The target was a bacterial galactosyldiacylglycerol synthase.

Target sequence: MEVRISDKATGASIGSVSREEFQFLVNQLEEESSTDADYFIDTATIDMLEDNGGSAMLVAILRAAVGESEGIDISWQQT

Starting nanobody, numbered sequentially along the chain: QVQLVESGGGLVQAGDSLRLSCAASGRTVSSYSMAWFRQAPGKEREFVAAISRRGRFPYYADSVRGRFTISKDNAKNTVNLRMNSLKSEDTAIYYCAAASENQLDPDFWEEVADYWGQGTQVTVSS

All structures and effects described here were predicted by computation, and none was measured.

## Step 1: R54F/R56H

The starting nanobody, the first reference, received two CDR2 mutations. Its R54 had touched target loop residues E30 and S33, while R56 had contacted target Y39 and formed a salt bridge with D38. The predicted effect of R54F/R56H on binding was positive, and this variant became the reference.

F54 lay along target E30, E31 and E32. H56 hydrogen-bonded to the target backbone at E31 and D36, and the binder backbone at G55 and H56 now bonded to E30. A closer fit around this acidic loop apparently outweighed the lost salt bridge.

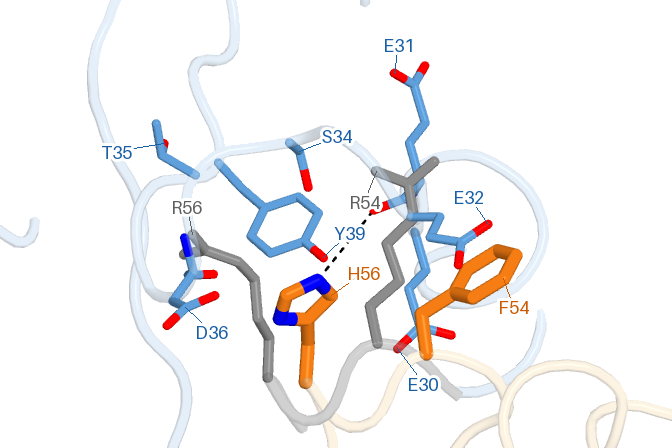
R54F/R56H near target E30, E31, E32, D36 and Y39, with old side chains gray, new ones orange and target residues blue. Each close-up shows one of several predicted models, with close polar atoms joined by dashes; only those that persist from model to model count as bonds in the text.

## Step 2: F57L/D107Y

Binder F57 had nestled among target F22, V26, E30, Y39 and W76, and D107 in CDR3 had paired with target R19. With F57L/D107Y, predicted binding went down sharply, and the reference stood. No reliable complex emerged. Leucine may have underfilled the largely aromatic patch, although losing the salt bridge could also have mattered.

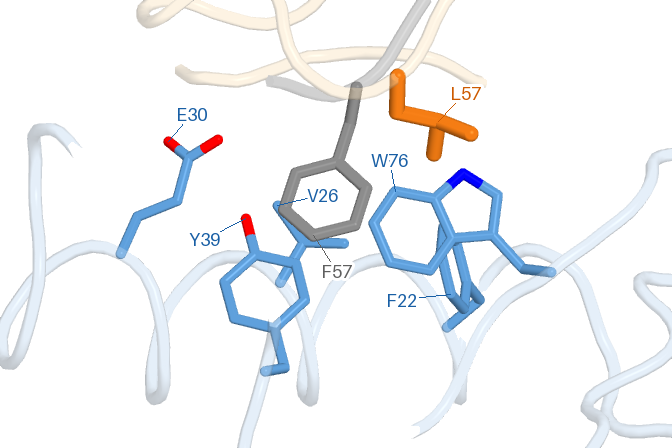
F57L beside target F22, V26, Y39 and W76.

## Step 3: F54R/D105Y/D107K

Binder F54 had lined target E30 to E32, while D105 and D107 had formed salt bridges with target R19. F54R/D105Y/D107K was expected to leave the nanobody binding much less tightly, and was dropped.

Y105 still touched R19, but K107 found no steady partner. R54 no longer covered E31 and E32, and binder G55 and H56 lost their bonds to E30. Both the looser loop and the removal of negative charge near R19 plausibly contributed.

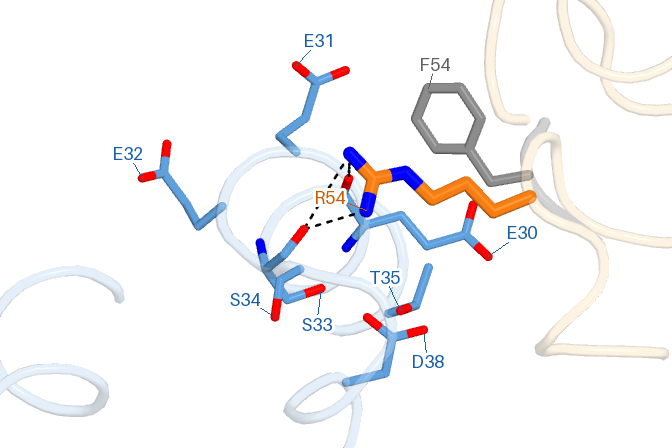
F54R beside target E30, E31, E32 and S33.

## Step 4: R53V/Y59D

In CDR2, R53 had only grazed target E30, whereas Y59 had rested against target M1, R19 and Q78. The R53V/Y59D variant, modelled with the target, seemed a far weaker binder and was set aside. Its placement was uncertain, but a short, charged aspartate probably could not replace the broad tyrosine ring.

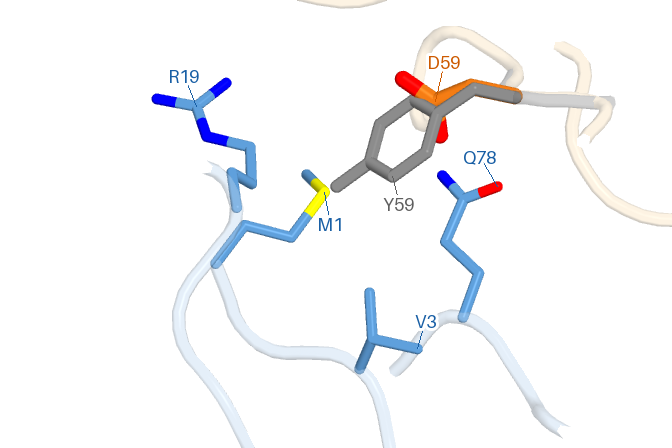
Y59D overlaid on the reference pose, near target M1, R19 and Q78.

## Step 5: F57L/Y59A

Binder F57 had occupied the patch around target F22 and W76, with Y59 nearby against target R19 and Q78. The binder with F57L/Y59A was predicted to underperform the reference by a wide margin, and was discarded. No binding geometry could be trusted; removing both rings presumably sacrificed too much buried surface.

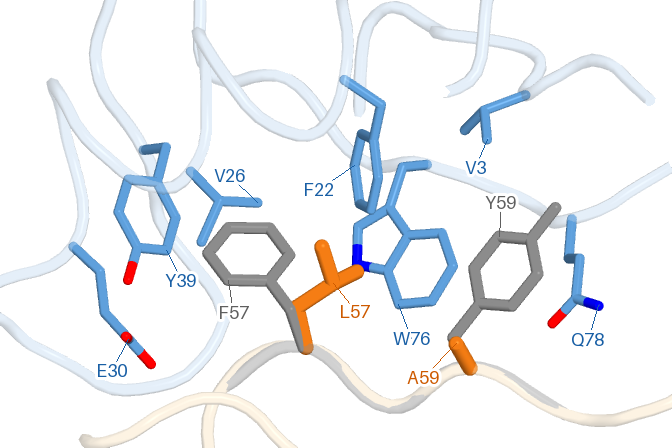
F57L/Y59A overlaid on the reference pose, near target F22, Y39, W76 and Q78.

## Step 6: F57L/Y59V

The same binder rings, which had spanned target F22, W76 and Q78, became leucine and valine. Carrying F57L/Y59V, the nanobody was predicted to bind much less readily, so the reference remained. The complex was again unresolved, suggesting that aliphatic side chains did not supply the size or flat shape of the aromatic pair.

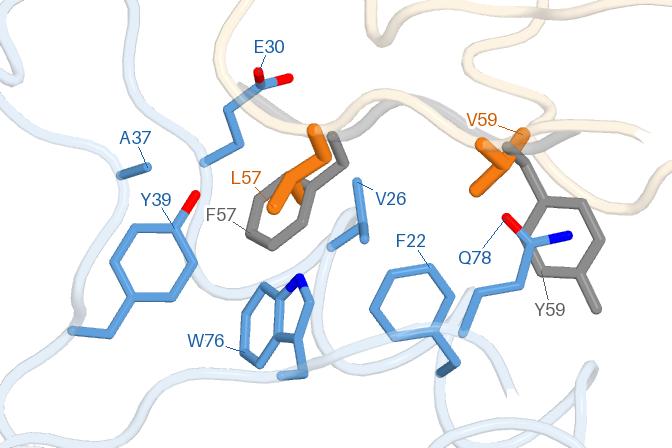
F57L/Y59V beside target F22, V26, W76 and Q78.

## Step 7: P58T/D105Q/F108K

Binder P58 had leaned on target W76, D105 had paired with target R19, and F108 had made no lasting target contact. The computed effect of P58T/D105Q/F108K on binding was positive, and all three mutations entered the reference.

Q105 lay against R19, E20 and Q23 of the target helix, while T58 only brushed the surface. Binder H56 gained a hydrogen bond to target Y39, and framework R65 another to the backbone of target T79. Neutral glutamine may have suited a helix bearing both charges, but its contribution was not isolated.

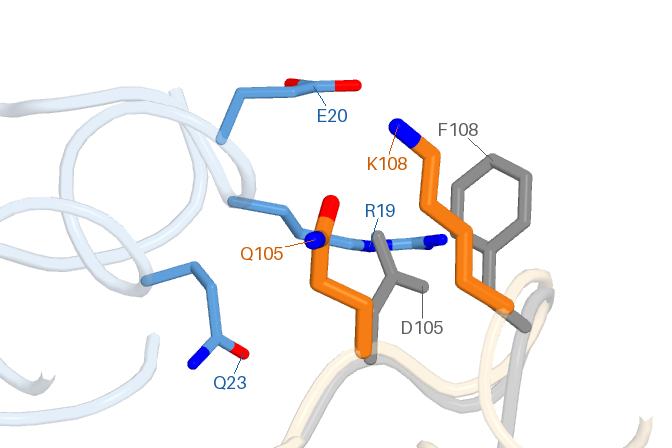
D105Q/F108K with target R19, E20 and Q23.

## Step 8: F57R/T58S/Y59F

Binder F57 had filled the aromatic patch, T58 had skimmed its edge, and Y59 had hydrogen-bonded to target E2 while touching R19, F22 and Q78. Predicted binding fell steeply with F57R/T58S/Y59F, which was not kept. No dependable arrangement was found. Placing a charge in the patch was a likely cost, perhaps compounded by losing the tyrosine hydroxyl.

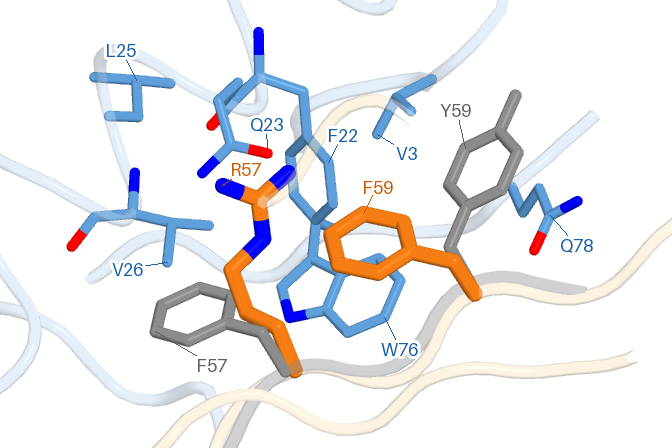
F57R/Y59F overlaid on the reference pose, near target F22, V26, W76 and Q78.

## Step 9: S33A/W109M

Neither binder S33 in CDR1 nor W109 in CDR3 had steadily touched the target. S33A/W109M was expected to leave the nanobody binding more tightly, and the variant became the reference.

The new side chains made no steady target contact either. Elsewhere, the binder's R53 backbone bonded to target E30 and Q103 met target Q23, while L104 and Q105 withdrew from target F22 and R19, respectively. These contacts did not clearly explain the gain; an indirect effect on loop shape was possible.

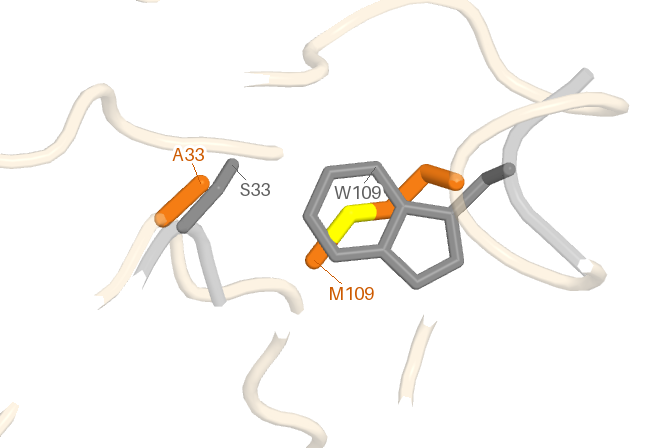
S33A/W109M, with no target residue close enough to be drawn.

## Step 10: F57Y/Q105L

Binder F57 had sat in the aromatic patch, and Q105 against target Q23. Modelled in complex, the F57Y/Q105L variant seemed about the same as a binder, and the reference was retained. Y57 preserved the ring's contacts except with target Y39, and L105 reached target R19, E20 and Q23. The patch apparently accepted another aromatic ring, although opposing effects could have cancelled.

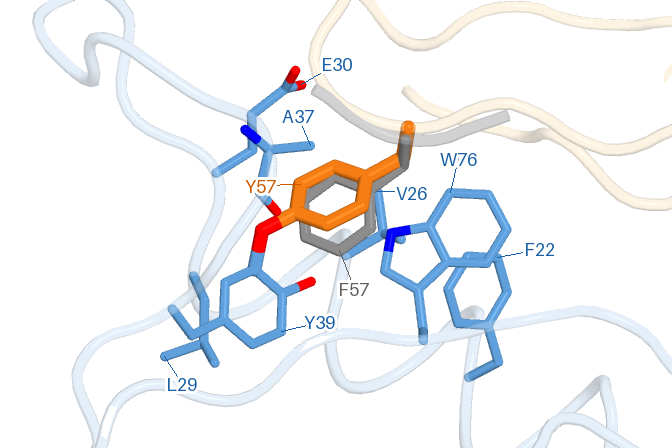
F57Y beside target F22, V26, Y39 and W76.

## Step 11: F54R/M109W

Two binder positions reverted to their starting residues. F54 had covered target E30 to E32, and M109 had lacked a steady target partner. The binder with F54R/M109W fell far short of the reference in predicted binding and was dropped.

R54 bonded to the target backbone at E30 and S33 but left E31 and E32 uncovered, and binder H56 no longer rested against E30. The resemblance to step 3 implicated position 54, though W109 may have shared the cost.

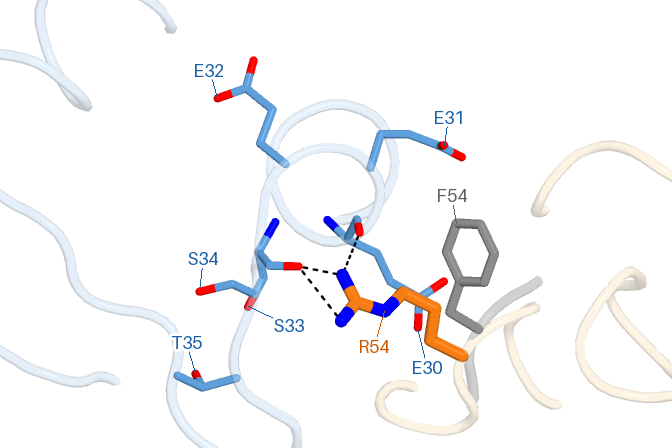
F54R near target E30 through T35.

## Step 12: F54I/G55H

Binder F54 had followed the acidic loop, and the G55 backbone had bonded to target E30. With F54I/G55H, the nanobody was predicted to bind far less readily, and neither mutation was kept. I54 reached only E30, and H55 lost the backbone bond. Isoleucine probably lacked the ring's reach, and the turn may have needed glycine's flexibility.

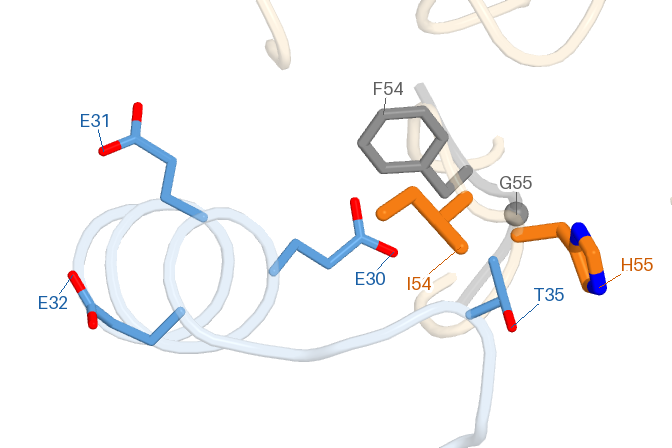
F54I/G55H beside target E30, E31, E32 and T35.

## Step 13: S52G/F57Y/N102S

Binder S52 and N102 had hydrogen-bonded to target E30, the N102 backbone had engaged target Q23, and F57 had filled the aromatic patch. The predicted effect of S52G/F57Y/N102S on binding was strongly negative, leaving the reference unchanged. The binder could not be placed reliably. Since Y57 had been tolerated in step 10, disrupted bonding to E30 seemed the likelier cause.

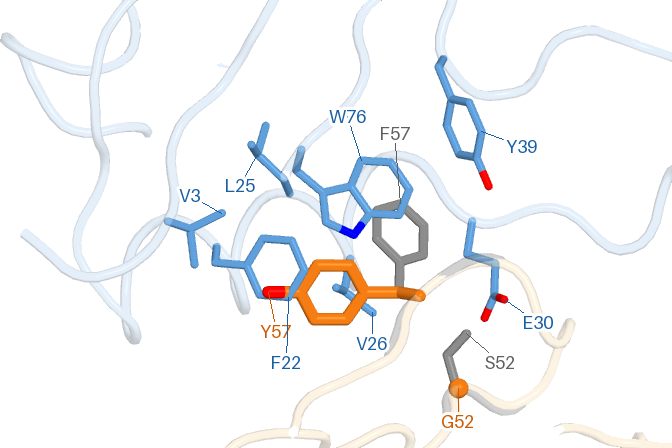
S52G/F57Y overlaid on the reference pose, near target F22, E30, Y39 and W76.

## Step 14: H56W/F57K/Y59N

Binder H56 had contacted target E30 and Y39, F57 the aromatic patch, and Y59 target E2, R19, F22 and Q78. Computed binding dropped sharply with H56W/F57K/Y59N, which was discarded. No convincing complex formed. Polar replacements at 57 and 59 probably removed hydrophobic contact, and tryptophan may have crowded the turn.

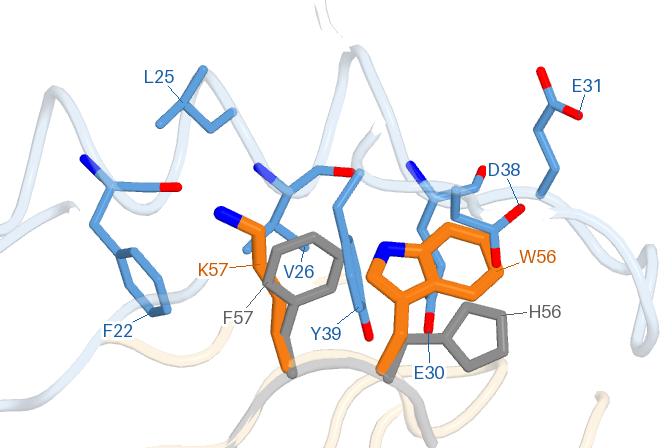
H56W/F57K overlaid on the reference pose, near target F22, V26, E30 and Y39.

## Step 15: S52L/F57Y

Binder S52 had hydrogen-bonded to target E30, which F57 had also touched from the aromatic patch. S52L/F57Y was expected to leave the nanobody binding much less tightly, and the reference stood. The geometry was uncertain, but comparison with step 10 pointed to L52, which was bulkier than serine and lacked its hydroxyl.

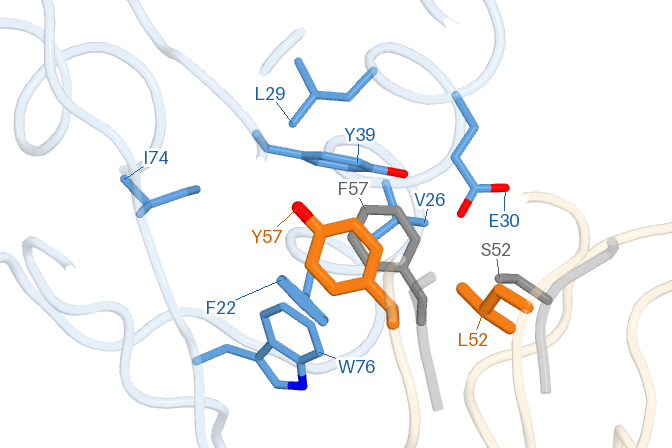
S52L/F57Y beside target F22, V26, E30 and W76.

## Step 16: F54N/Q103H

Binder F54 had lain across target E30 to E32, and Q103 against target Q23. The modelled F54N/Q103H variant appeared a much weaker binder and was set aside. N54 contacted only E30, H103 scarcely reached Q23, and binder G55 and H56 lost their backbone bonds to E30. As with arginine and isoleucine, losing the ring seemed to loosen the surrounding loop.

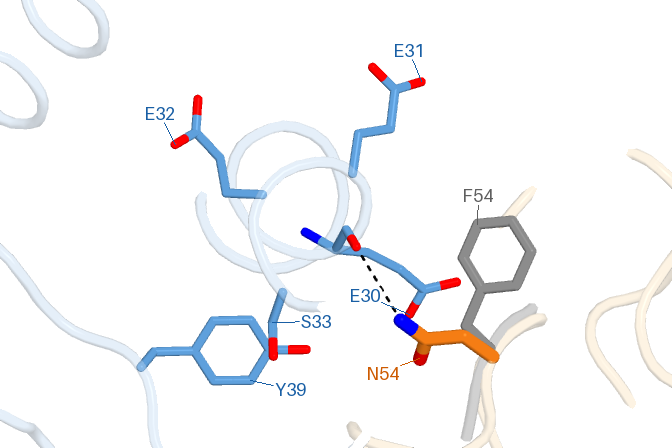
F54N beside target E30, E31, E32 and Y39.

## Step 17: G55R/F57S/L104N

The binder backbone at G55 and L104 had bonded to target E30 and Q23, respectively, and F57 had occupied the aromatic patch. The binder with G55R/F57S/L104N was predicted to underperform the reference greatly and was not kept. With no trustworthy complex, the cause remained open, though an emptied patch and a strained turn were both plausible.

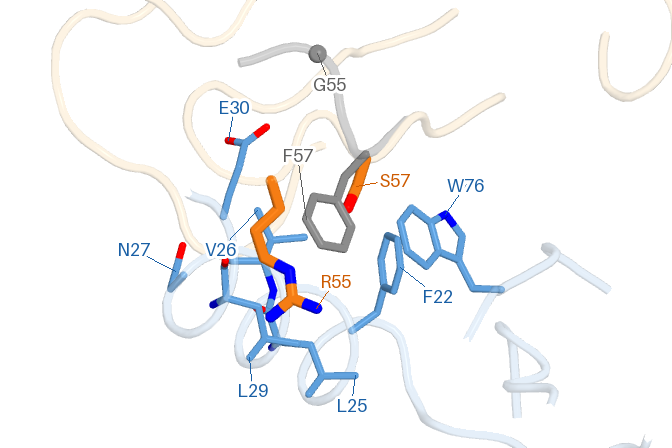
G55R/F57S overlaid on the reference pose, near target F22, V26, E30 and W76.

## The final design and the target's preferences

The best design came from step 9. It carried S33A/R54F/R56H/P58T/D105Q/F108K/W109M and was predicted to bind far better than the starting nanobody, with a confidently modelled interface.

Final sequence: QVQLVESGGGLVQAGDSLRLSCAASGRTVSSYAMAWFRQAPGKEREFVAAISRFGHFTYYADSVRGRFTISKDNAKNTVNLRMNSLKSEDTAIYYCAAASENQLQPDKMEEVADYWGQGTQVTVSS

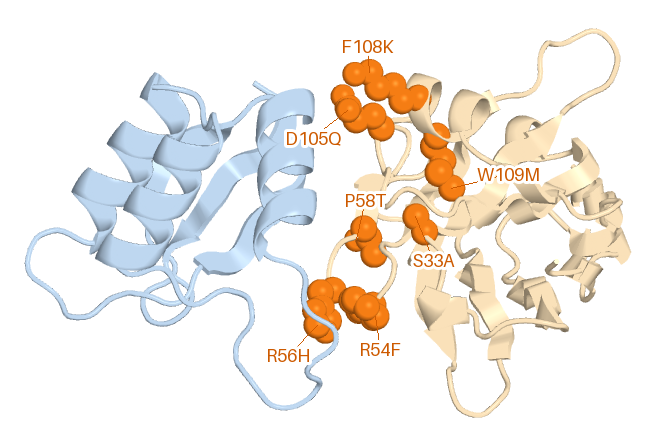
The final complex, with the target pale blue, the binder pale orange and side chains that differ from the start as orange spheres.

The predictions favored a binder that surrounded target E30 with hydrogen bonds, from the small polar side chains of S52 and N102 and the backbone of residues 53 to 56. In that turn they favored phenylalanine at 54, glycine at 55 and histidine at 56. They also favored phenylalanine, or possibly tyrosine, at 57 against target F22, V26 and W76, and tyrosine at 59 against target R19 and Q78.

At the edges, uncharged binder residues 102 to 105 met target Q23, while framework Y60 and R65 held the target's C-terminal end. Because mutations always came in groups, single-position preferences remained inferences. The predictions argued against replacing S52, introducing non-aromatic residues at 54, 57 or 59, and assuming that an acidic loop is best met with arginine.